Engineer: This site is a helical surface where a greasy strip of leucine and alanine runs between serines, arginines, a glutamine and an acid. A binder has to cover the grease without stranding the polar and charged groups around it. The target is an HNH endonuclease from Burkholderiaceae, a member of a family known for cutting DNA, and the chain shown may be only one domain of it. The binder is an antibody Fv.

Target: MHETPNPLHARIARQIAEREAALSPLRACALATESTSARSRILLTVALLDQELAGWKIVAARIEQAAMLEPRTHRAIRMPVLR

Starting heavy and light chains: VH: QVQLVQSGSELKKPGASVRISCKASGYTSTRTNMNWVRQAPGQGLEWMGWINVQFGTPTYAQAFTGRFVFSLDTSVNTAYLQINSLEAGDTAVYYCARIAPKSGGKLDYWGQGTLVTVSS VL: QSALTQPPSASGSPGQSVTISCTGTSSDIGGFDLVSWYQQHPGSAPKLIIYEVSKRPSGVPDRFSGSKSGNTASLTVSGLQAEDEADYYCSSMDLSTGGVFGGGTKLTVL

Predicted complex (target, then binder):
């Protein structure tokens, strides 16, 4: 791989990594929590982060796919707007 | 206060398509899902699925994988339900409903409902 | 895909208490405190009346109460009034599919 990392790809990778890193200790915390009420609130946060993680992975895949299909001189035109 | 306002009722023939809108106003977070719920005349509530507001990624309940399409226009805070190849059995009231952030399983804001009638 | 079981109907006289059950499994109601209850009058959208098993949103009278034991959640309407005549739906989180509704209970006030 002779191209420098795309800064947008690096931002998206960070979003994925941050959520993966947050999910492991939250799941462990939920398993250790005896109160069903408190555990349920932790699991709601887990569910939100799981959805966001899946969403960022889709964005990453779309950007990777678009980069493979466009000439490298036109990459700025093809970049999706992250909203 | 969050409000969900849906488009007006629709009368359609079998085979046609319909698109229902659900416009959100008030405090709106993108870290939420917009749910769609069907209620056929005299029947109970059926969860159809949701669309993630931040990413526009739909999740369909198994019975609704096919002719039903969820979409968003984030520029106007509006979610859409499109029903293709309408059948008489699609006659129902369709609700949009929002799960608040971190609530997971509660639907705390509901649209007023949109009646779709499919008759020959 | 879990289903939640409710009785199809319930009834009571004004001033009495009525309890509506909602039975699921250890994978939903039994395992999580994420049960919600919705009230629906004819011609209207559903309205959230109980969330997280027993919490009431602002504006819901305290004569509506929720509880659970094992795999069964319960909605109790005390001091029954004519306007409580409505359909009532439970819902719970299913970790595989998000939300699921019970079949509904028609509450009649005699």
């Amino acid at each position: 791989m002779h191209e420098t990392p795309n800064p947008l790809h690096a931002r998206i990778a960070r979003q994925i990594a941050e959520r993966e890193a947050a999910l492991s200790p939250l799941r462990a915390c939920a398993l250790a929590t005896e109160s069903t009420s408190a555990r349920s609130r932790i699991l709601l946060t887990v569910a939100l982060l799981d959805q966001e993680l899946a969403g960022w992975k889709i964005v990453a895949a779309r950007i990777e796919q678009a980069a493979m299909l466009e000439p490298r001189t036109h990459r700025a035109i093809r970049m999706p707007v992250l909203r | 206060q969050v409000q969900l306002v849906q488009s007006g009722s629709e009368l359609k023939k079998p085979g046609a398509s319909v698109r229902i809108s659900c416009k959100a106003s008030g405090y709106t977070s993108t870290r939420t899902n917009m749910n769609w719920v069907r209620q056929a005349p005299g029947q109970g509530l059926e969860w159809m699925g949701w669309i993630n507001v931040q990413f526009g990624t739909p999740t369909y309940a198994q019975a609704f994988t096919g002719r039903f399409v969820f979409s968003l226009d984030t520029s106007v805070n509006t979610a859409y339900l499109q029903i293709n190849s309408l059948e008489a059995g699609d006659t129902a009231v369709y609700y949009c409903a929002r799960i608040a952030p971190k609530s997971g399983g509660k639907l705390d804001y509901w649209g007023q409902g949109t009646l779709v009638t499919v008759s020959s | 895909q879990s289903a939640l079981t409710q009785p199809p109907s319930a009834s009571g006289s004004p001033g009495q208490s009525v309890t509506i059950s909602c039975t699921g499994t250890s994978s939903d109601i039994g395992g999580f405190d994420l049960v919600s209850w919705y009230q629906q009058h004819p011609g209207s959208a559903p309205k959230l009346i109980i969330y997280e098993v027993s919490k009431r949103p602002s504006g819901v009278p305290d004569r509506f109460s929720g509880s659970k034991s094992g795999n069964t959640a319960s909605l109790t309407v005390s001091g029954l009034q004519a306007e409580d005549e409505a359909d009532y739906y439970c819902s719970s989180m299913d970790l595989s599919t998000g939300g699921v509704f019970g079949g509904g209970t028609k509450l009649t006030v005699l």

Engineer: How does the starting design meet the surface?

Analyst: Both the structures and the verdicts here come from computation; no experiment has checked whether any variant binds better or worse. Numbering simply runs along each chain as shown.

In the starting model, heavy-chain R31 (CDR-H1) forms a salt bridge with target E52 and packs against target L48, though it also sits near the like charge of target R19. Its neighbor N33 hydrogen-bonds target Q51. Heavy-chain F55 (CDR-H2) covers target E52, G55, W56 and V59. In CDR-L1, light-chain F32 packs on target L43, L34 on target S40 and L44, and D33 on target T36 and S37, with hydrogen bonds to S37 and S40. The G31 backbone hydrogen-bonds target R39. In CDR-L2, light-chain K55 lies near target R41, another like charge.

Engineer: Take light-chain L95F, in CDR-L3. What does the larger ring do?

Analyst: The variant scores level with the parent sequence, which stays as it is. L95 has no steady target contact, while F95 packs on target L43 and L44. The new contact looks suitable for a greasy patch, so the contacts don't explain why nothing is gained.

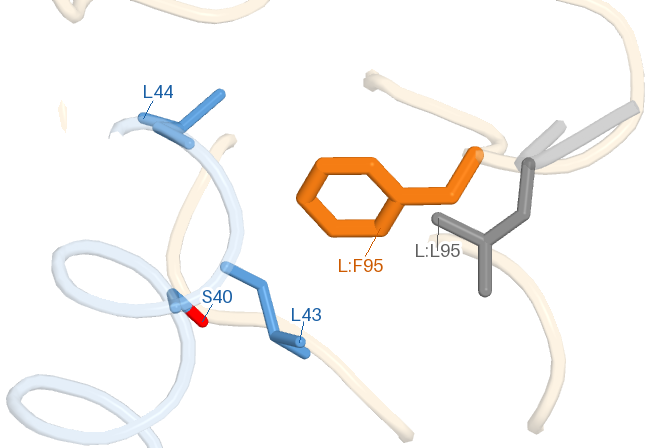
Close-up of light-chain L95F, with the old side chain gray, the new one orange, and target S40, L43 and L44 blue. These views use one predicted model apiece and draw its polar contacts as dashes; a bond that most other predictions lack is treated as absent in the text.

Engineer: Next is heavy-chain N52F, in CDR-H2.

Analyst: It scores above the parent sequence, so F52 is carried forward. N52 only grazes target Q51; F52 packs on target L48, Q51 and E52. A likely reason is that a large aromatic ring covers the leucine, which a small polar side chain leaves exposed.

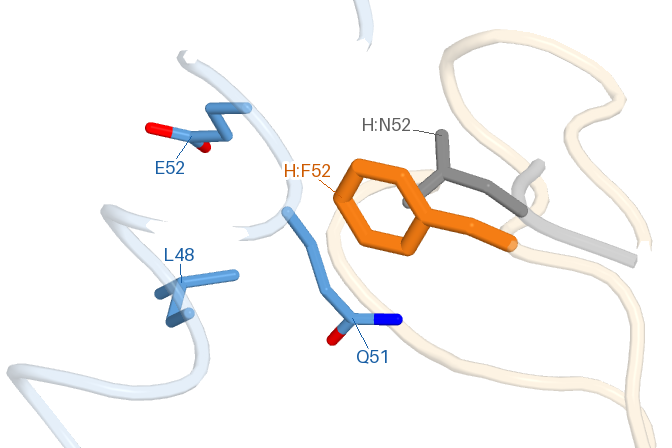
Close-up of heavy-chain N52F with target L48, Q51 and E52.

Engineer: And heavy-chain R31W, in CDR-H1, which swaps a charged side chain for a bulky aromatic one?

Analyst: Predicted affinity is much lower, and R31 stays. The arginine's salt bridge with target E52 disappears, and W31 just brushes target L48. Light-chain D33 picks up a hydrogen bond to target T36, but that doesn't make up the difference. The probable cost is the lost charge pairing, which tryptophan cannot replace.

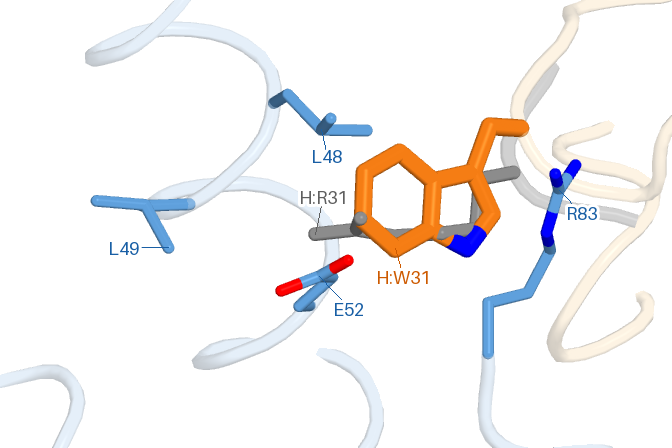
Close-up of heavy-chain R31W with target L48, L49, E52 and R83.

Engineer: Now three mutations together: heavy-chain A100Y+P101L, both in CDR-H3, and light-chain L95F again, this time with F52 in place.

Analyst: This variant scores above the parent sequence, and all three mutations are carried forward. A100 and P101 make no steady contact with the target. Y100 does little more than touch target L48, but L101 packs on target A47 and L48. In the light chain, L95 already packs on target L44 and A47, and F95 adds target L43. Heavy-chain K102 also comes to rest on target L48. The shared gain may reflect fuller cover of the greasy strip, but the trio doesn't show which mutation matters most.

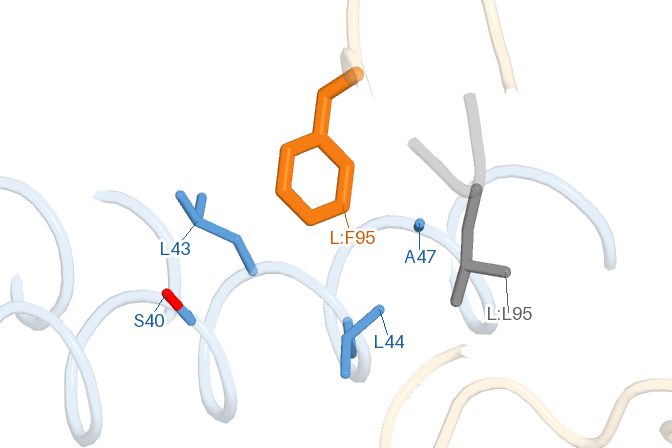
Close-up of light-chain L95F, the old binder laid onto the new pose, with target S40, L43, L44 and A47.

Engineer: Light-chain D33N, in CDR-L1, keeps nearly the same shape and removes the negative charge. What follows?

Analyst: It scores below the parent sequence, so D33 stays. Most contacts survive: N33 still packs on target T36, its side chain hydrogen-bonds target S37, and its backbone still bonds target S40. Only the packing on target S37 goes. With so little contact lost, the missing charge is a plausible cause, since target R39 and R41 make this area positive, though the model shows no salt bridge from D33.

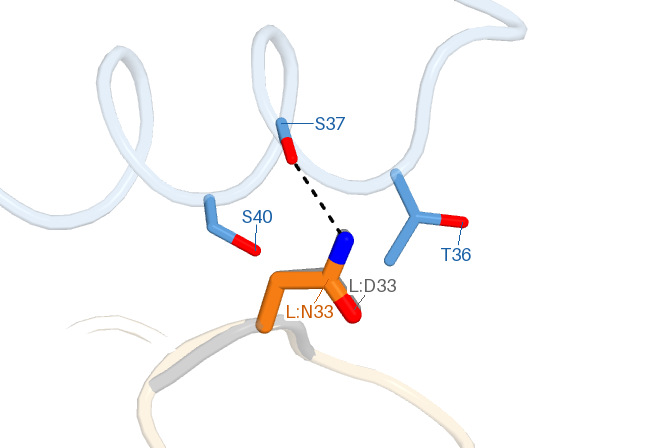
Close-up of light-chain D33N with target T36, S37 and S40.

Engineer: What about heavy-chain N33L+F52L+L101I, one mutation in each heavy-chain CDR?

Analyst: Predicted affinity is far lower, and none is kept. In the parent sequence, N33 bonds target Q51, F52 covers target L48, Q51 and E52, and L101 packs on target A47 and L48. For the replacements the model settles on no dependable placement, so their contacts can't be read. Losing both the polar group and the aromatic ring may contribute, but the three effects can't be separated.

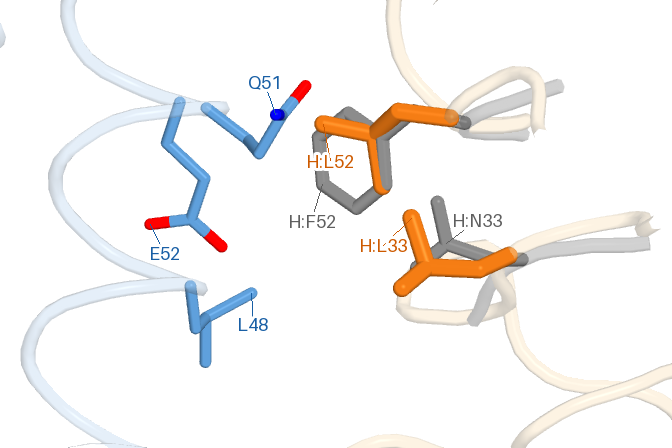
Close-up of heavy-chain F52L and N33L with target L48, Q51 and E52.

Engineer: Suppose N33 is left alone, and heavy-chain F52L+L101I is joined by light-chain F95L.

Analyst: The result again falls far below the parent sequence, which is unchanged. The new side chains have no reliable modelled position here either. What they replace is clear: F52 and L101 as before, plus light-chain F95 on target L43, L44 and A47. Two aromatic rings are lost at once, which may weaken the greasy contact, but no single mutation can be blamed.

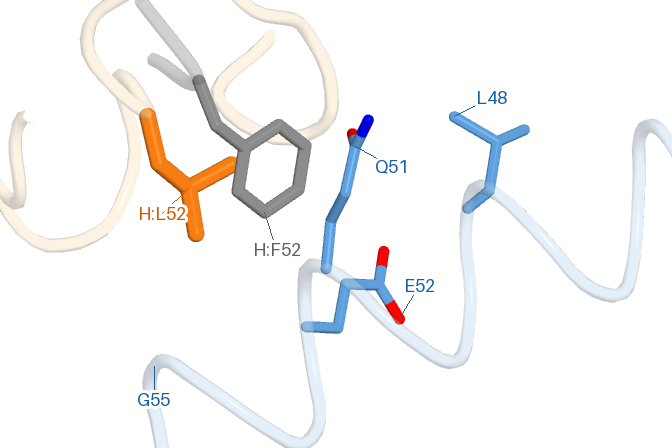
Close-up of heavy-chain F52L with target L48, Q51, E52 and G55.

Engineer: Heavy-chain N33L on its own, then.

Analyst: It scores below the parent sequence, and N33 remains. The asparagine's hydrogen bond to target Q51 gives way to simple packing on that same residue. Elsewhere, heavy-chain F52 comes off target L48, L101 off target A47, and light-chain F95 off target L43, while light-chain D33 gains a bond to target T36. Leucine probably suits this spot poorly because it cannot answer a polar glutamine with a hydrogen bond.

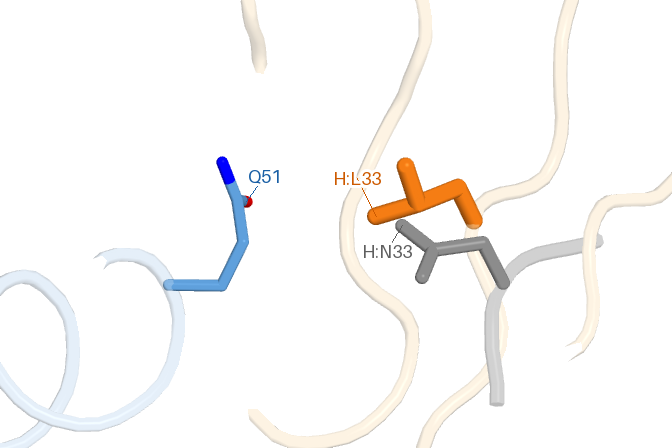
Close-up of heavy-chain N33L with target Q51.

Engineer: Heavy-chain F52N, which restores the original residue, comes with light-chain D33H+F95I. How does that combination do?

Analyst: Predicted affinity is far lower, and all three are dropped. N52 hydrogen-bonds target Q51 but gives up the packing on target L48 and E52. H33 has no steady contact, and I95 keeps only target A47. The light-chain G31 backbone loses its bond to target R39, and heavy-chain R31 again lies near target R19. Lost aromatic cover and a lost acid both fit the drop, but their shares are unknown.

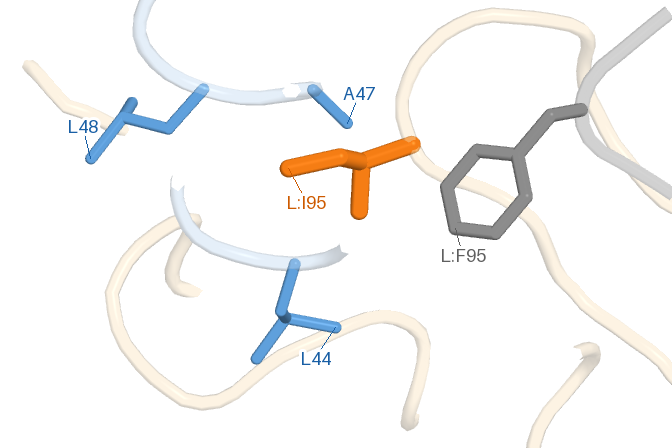
Close-up of light-chain F95I, the old binder laid onto the new pose, with target L44, A47 and L48.

Engineer: Light-chain L34E puts an acid in CDR-L1, where a leucine packs on target S40 and L44.

Analyst: This one scores far below the parent sequence, so L34 stays. E34 still packs on target L44 but leaves target S40. Heavy-chain L101 and K102 lose their listed packing, and light-chain D33 gains a bond to target T36. The likely problem is a charged group held against a greasy leucine.

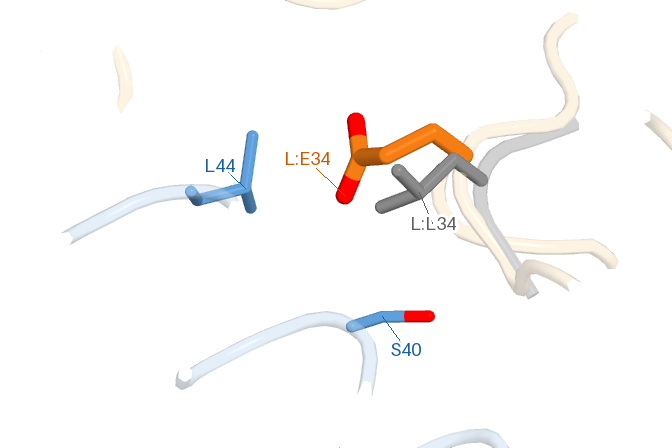
Close-up of light-chain L34E with target S40 and L44.

Engineer: One position along the loop from D33 is light-chain F32, which packs on target L43. What does F32S do?

Analyst: Predicted affinity is lower, and the phenylalanine stays. S32 gains a hydrogen bond to target S40 but gives up target L43. Heavy-chain L101 and K102 also lose their packing on the target. Serine is probably too small and polar to cover the leucine, and the new bond doesn't compensate.

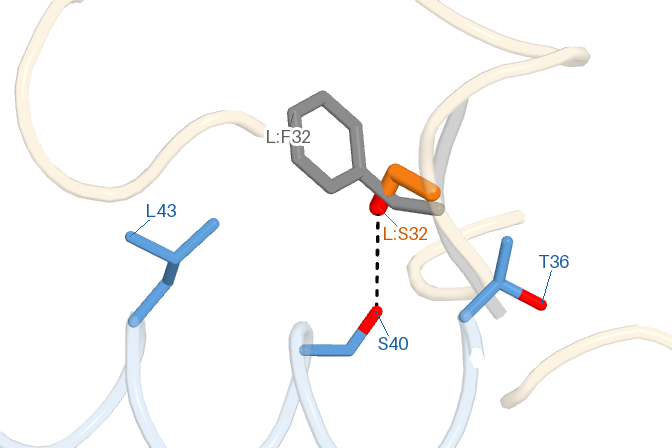
Close-up of light-chain F32S with target T36, S40 and L43.

Engineer: Heavy-chain G104N+G105Q, in CDR-H3, with light-chain F95V?

Analyst: The variant scores below the parent sequence, and nothing carries over. The two glycines make only slight contact with target L44; N104 and Q105 make no steady contact. V95 loses all the packing F95 had on target L43, L44 and A47, and heavy-chain L101 and K102 lose theirs too. Valine's smaller size may matter, but the glycine changes could contribute as well.

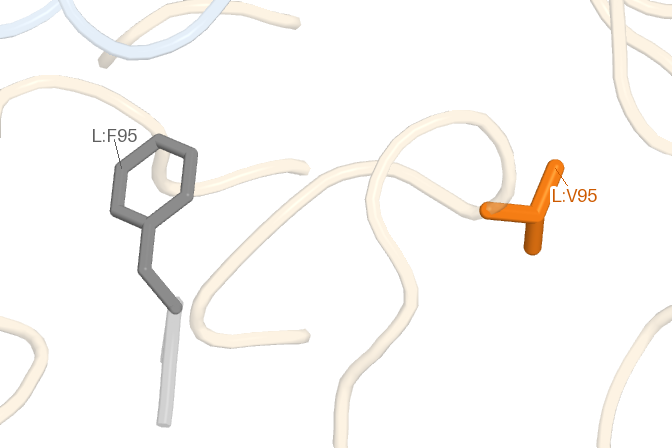
Close-up of light-chain F95V, the old binder laid onto the new pose, with no target residue close enough to be drawn.

Engineer: Next, heavy-chain N33R+F55N with light-chain M93V, from CDR-H1, CDR-H2 and CDR-L3.

Analyst: Predicted affinity is much lower, and the parent sequence stands. R33 loses the hydrogen bond to target Q51 and only skims that residue and target A47. F55 packs on target E52, G55, W56, V59 and P80; N55 keeps G55 and bonds the backbone of target Q51. Light-chain M93 lightly touches target L44, and V93 has no steady contact. Heavy-chain W50 gains a bond to target Q51. The loss of F55's broad aromatic cover is a reasonable suspect, but not an isolated one.

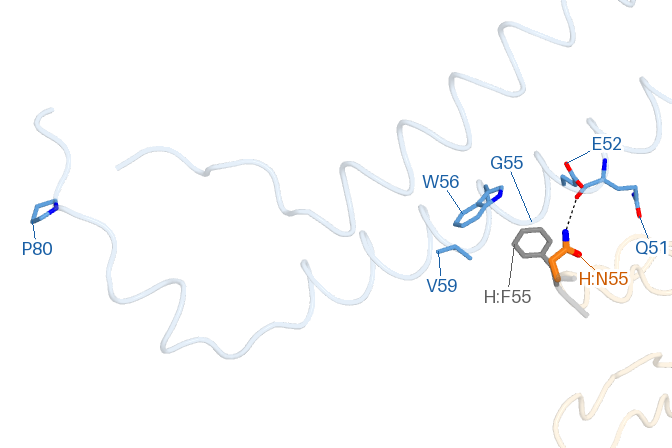
Close-up of heavy-chain F55N with target Q51, E52, G55, W56, V59 and P80.

Engineer: Light-chain D33L by itself?

Analyst: It lands far below the parent sequence, and D33 is retained. L33 has no steady contact, so the packing on target T36 and S37 and the bonds to S37 and S40 all go. Heavy-chain L101 and K102 lose their packing, and R31 moves near target R19. A greasy side chain offers neither the charge nor the hydrogen bonding of the acid, which probably explains much of the fall.

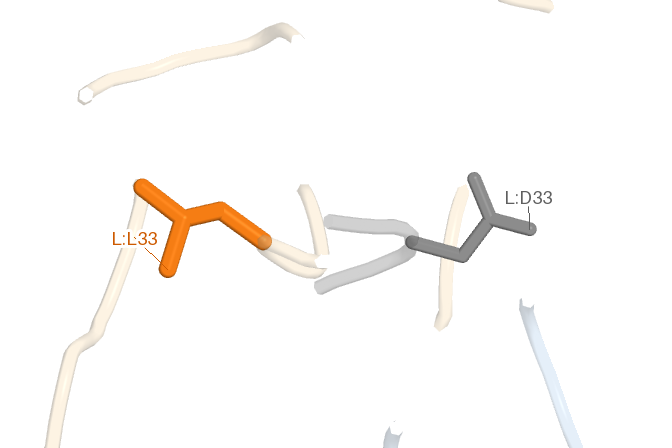
Close-up of light-chain D33L, the old binder laid onto the new pose, with no target residue close enough to be drawn.

Engineer: Heavy-chain Y100N+K102R, in CDR-H3, with light-chain M93F?

Analyst: There is no real change in score, so the parent sequence is kept. N100 loses Y100's faint touch on target L48, R102 packs on that leucine just as K102 does, and F93 packs on target L44 more fully than M93. Small effects may cancel, or none may matter much.

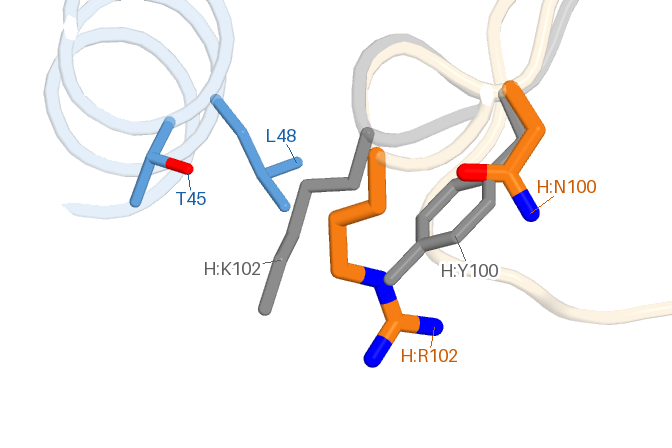
Close-up of heavy-chain K102R and Y100N with target T45 and L48.

Engineer: The last is heavy-chain F52Y with light-chain F32L+L34F.

Analyst: Predicted affinity is far lower, and none of the three is adopted. Y52 keeps target Q51 and E52 and adds a hydrogen bond to E52, but loses target L48. L32 barely reaches target S40 and L43, whereas F34 holds the same contacts as L34. Heavy-chain L101 leaves target A47, K102 leaves target L48, light-chain D33 leaves target S37, and heavy-chain R31 nears target R19. Weaker cover of the leucines fits the result, but the mutations can't be told apart.

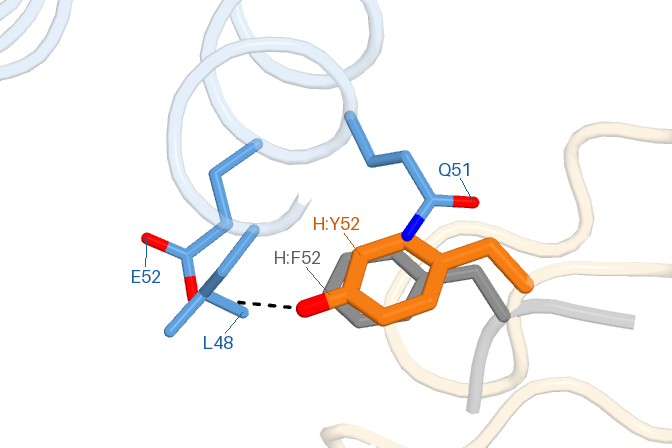
Close-up of heavy-chain F52Y with target L48, Q51 and E52.

Engineer: Which sequence is the overall best?

Analyst: It is the parent sequence formed by heavy-chain N52F+A100Y+P101L and light-chain L95F. It scores far above the starting design, and its modelled interface is confident.

Final heavy and light chains: VH: QVQLVQSGSELKKPGASVRISCKASGYTSTRTNMNWVRQAPGQGLEWMGWIFVQFGTPTYAQAFTGRFVFSLDTSVNTAYLQINSLEAGDTAVYYCARIYLKSGGKLDYWGQGTLVTVSS VL: QSALTQPPSASGSPGQSVTISCTGTSSDIGGFDLVSWYQQHPGSAPKLIIYEVSKRPSGVPDRFSGSKSGNTASLTVSGLQAEDEADYYCSSMDFSTGGVFGGGTKLTVL

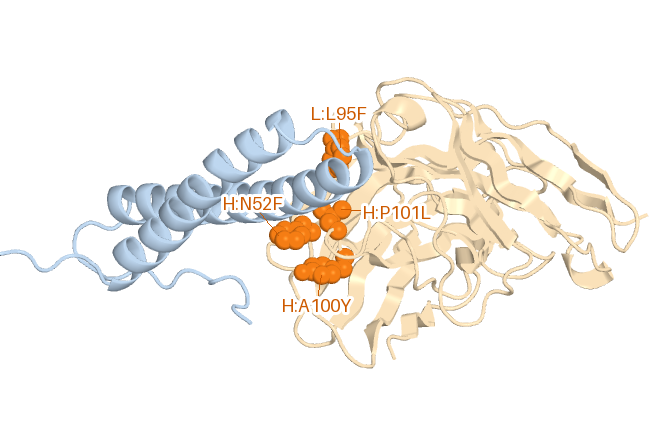
The whole final complex, with the target pale blue, the binder pale orange, and the side chains that differ from the start shown as orange spheres.

Engineer: So what does this target want from a binder?

Analyst: The predictions favor greasy cover along target L43, L44, A47 and L48, framed by well-placed polar and charged groups.

In the heavy chain, position 52 favors phenylalanine. Its gain over asparagine is isolated; leucine, tyrosine and a return to asparagine appear only in combinations that fall far. Position 55 also seems to want its phenylalanine, though asparagine was tried only in company. Position 31 favors arginine, which pairs with target E52, and position 33 favors asparagine, which bonds target Q51. Leucine at 101 arrives with a winning trio, so its own share is unproven. A long basic residue at 102 seems acceptable as lysine or arginine.

In the light chain, position 33 favors aspartate: both asparagine and leucine lower the prediction on their own. Position 32 favors phenylalanine over serine, and 34 favors a greasy residue over glutamate. Phenylalanine at 95 is neutral alone in the starting design but part of the later gain; smaller replacements appear only in losing combinations.

What to avoid, then, is acid against the leucines, loss of the acid at light-chain 33, and loss of the charge pair at heavy-chain 31. More positive charge near target R19, R39 and R41 also looks unwise on general grounds, though no variant tests that alone.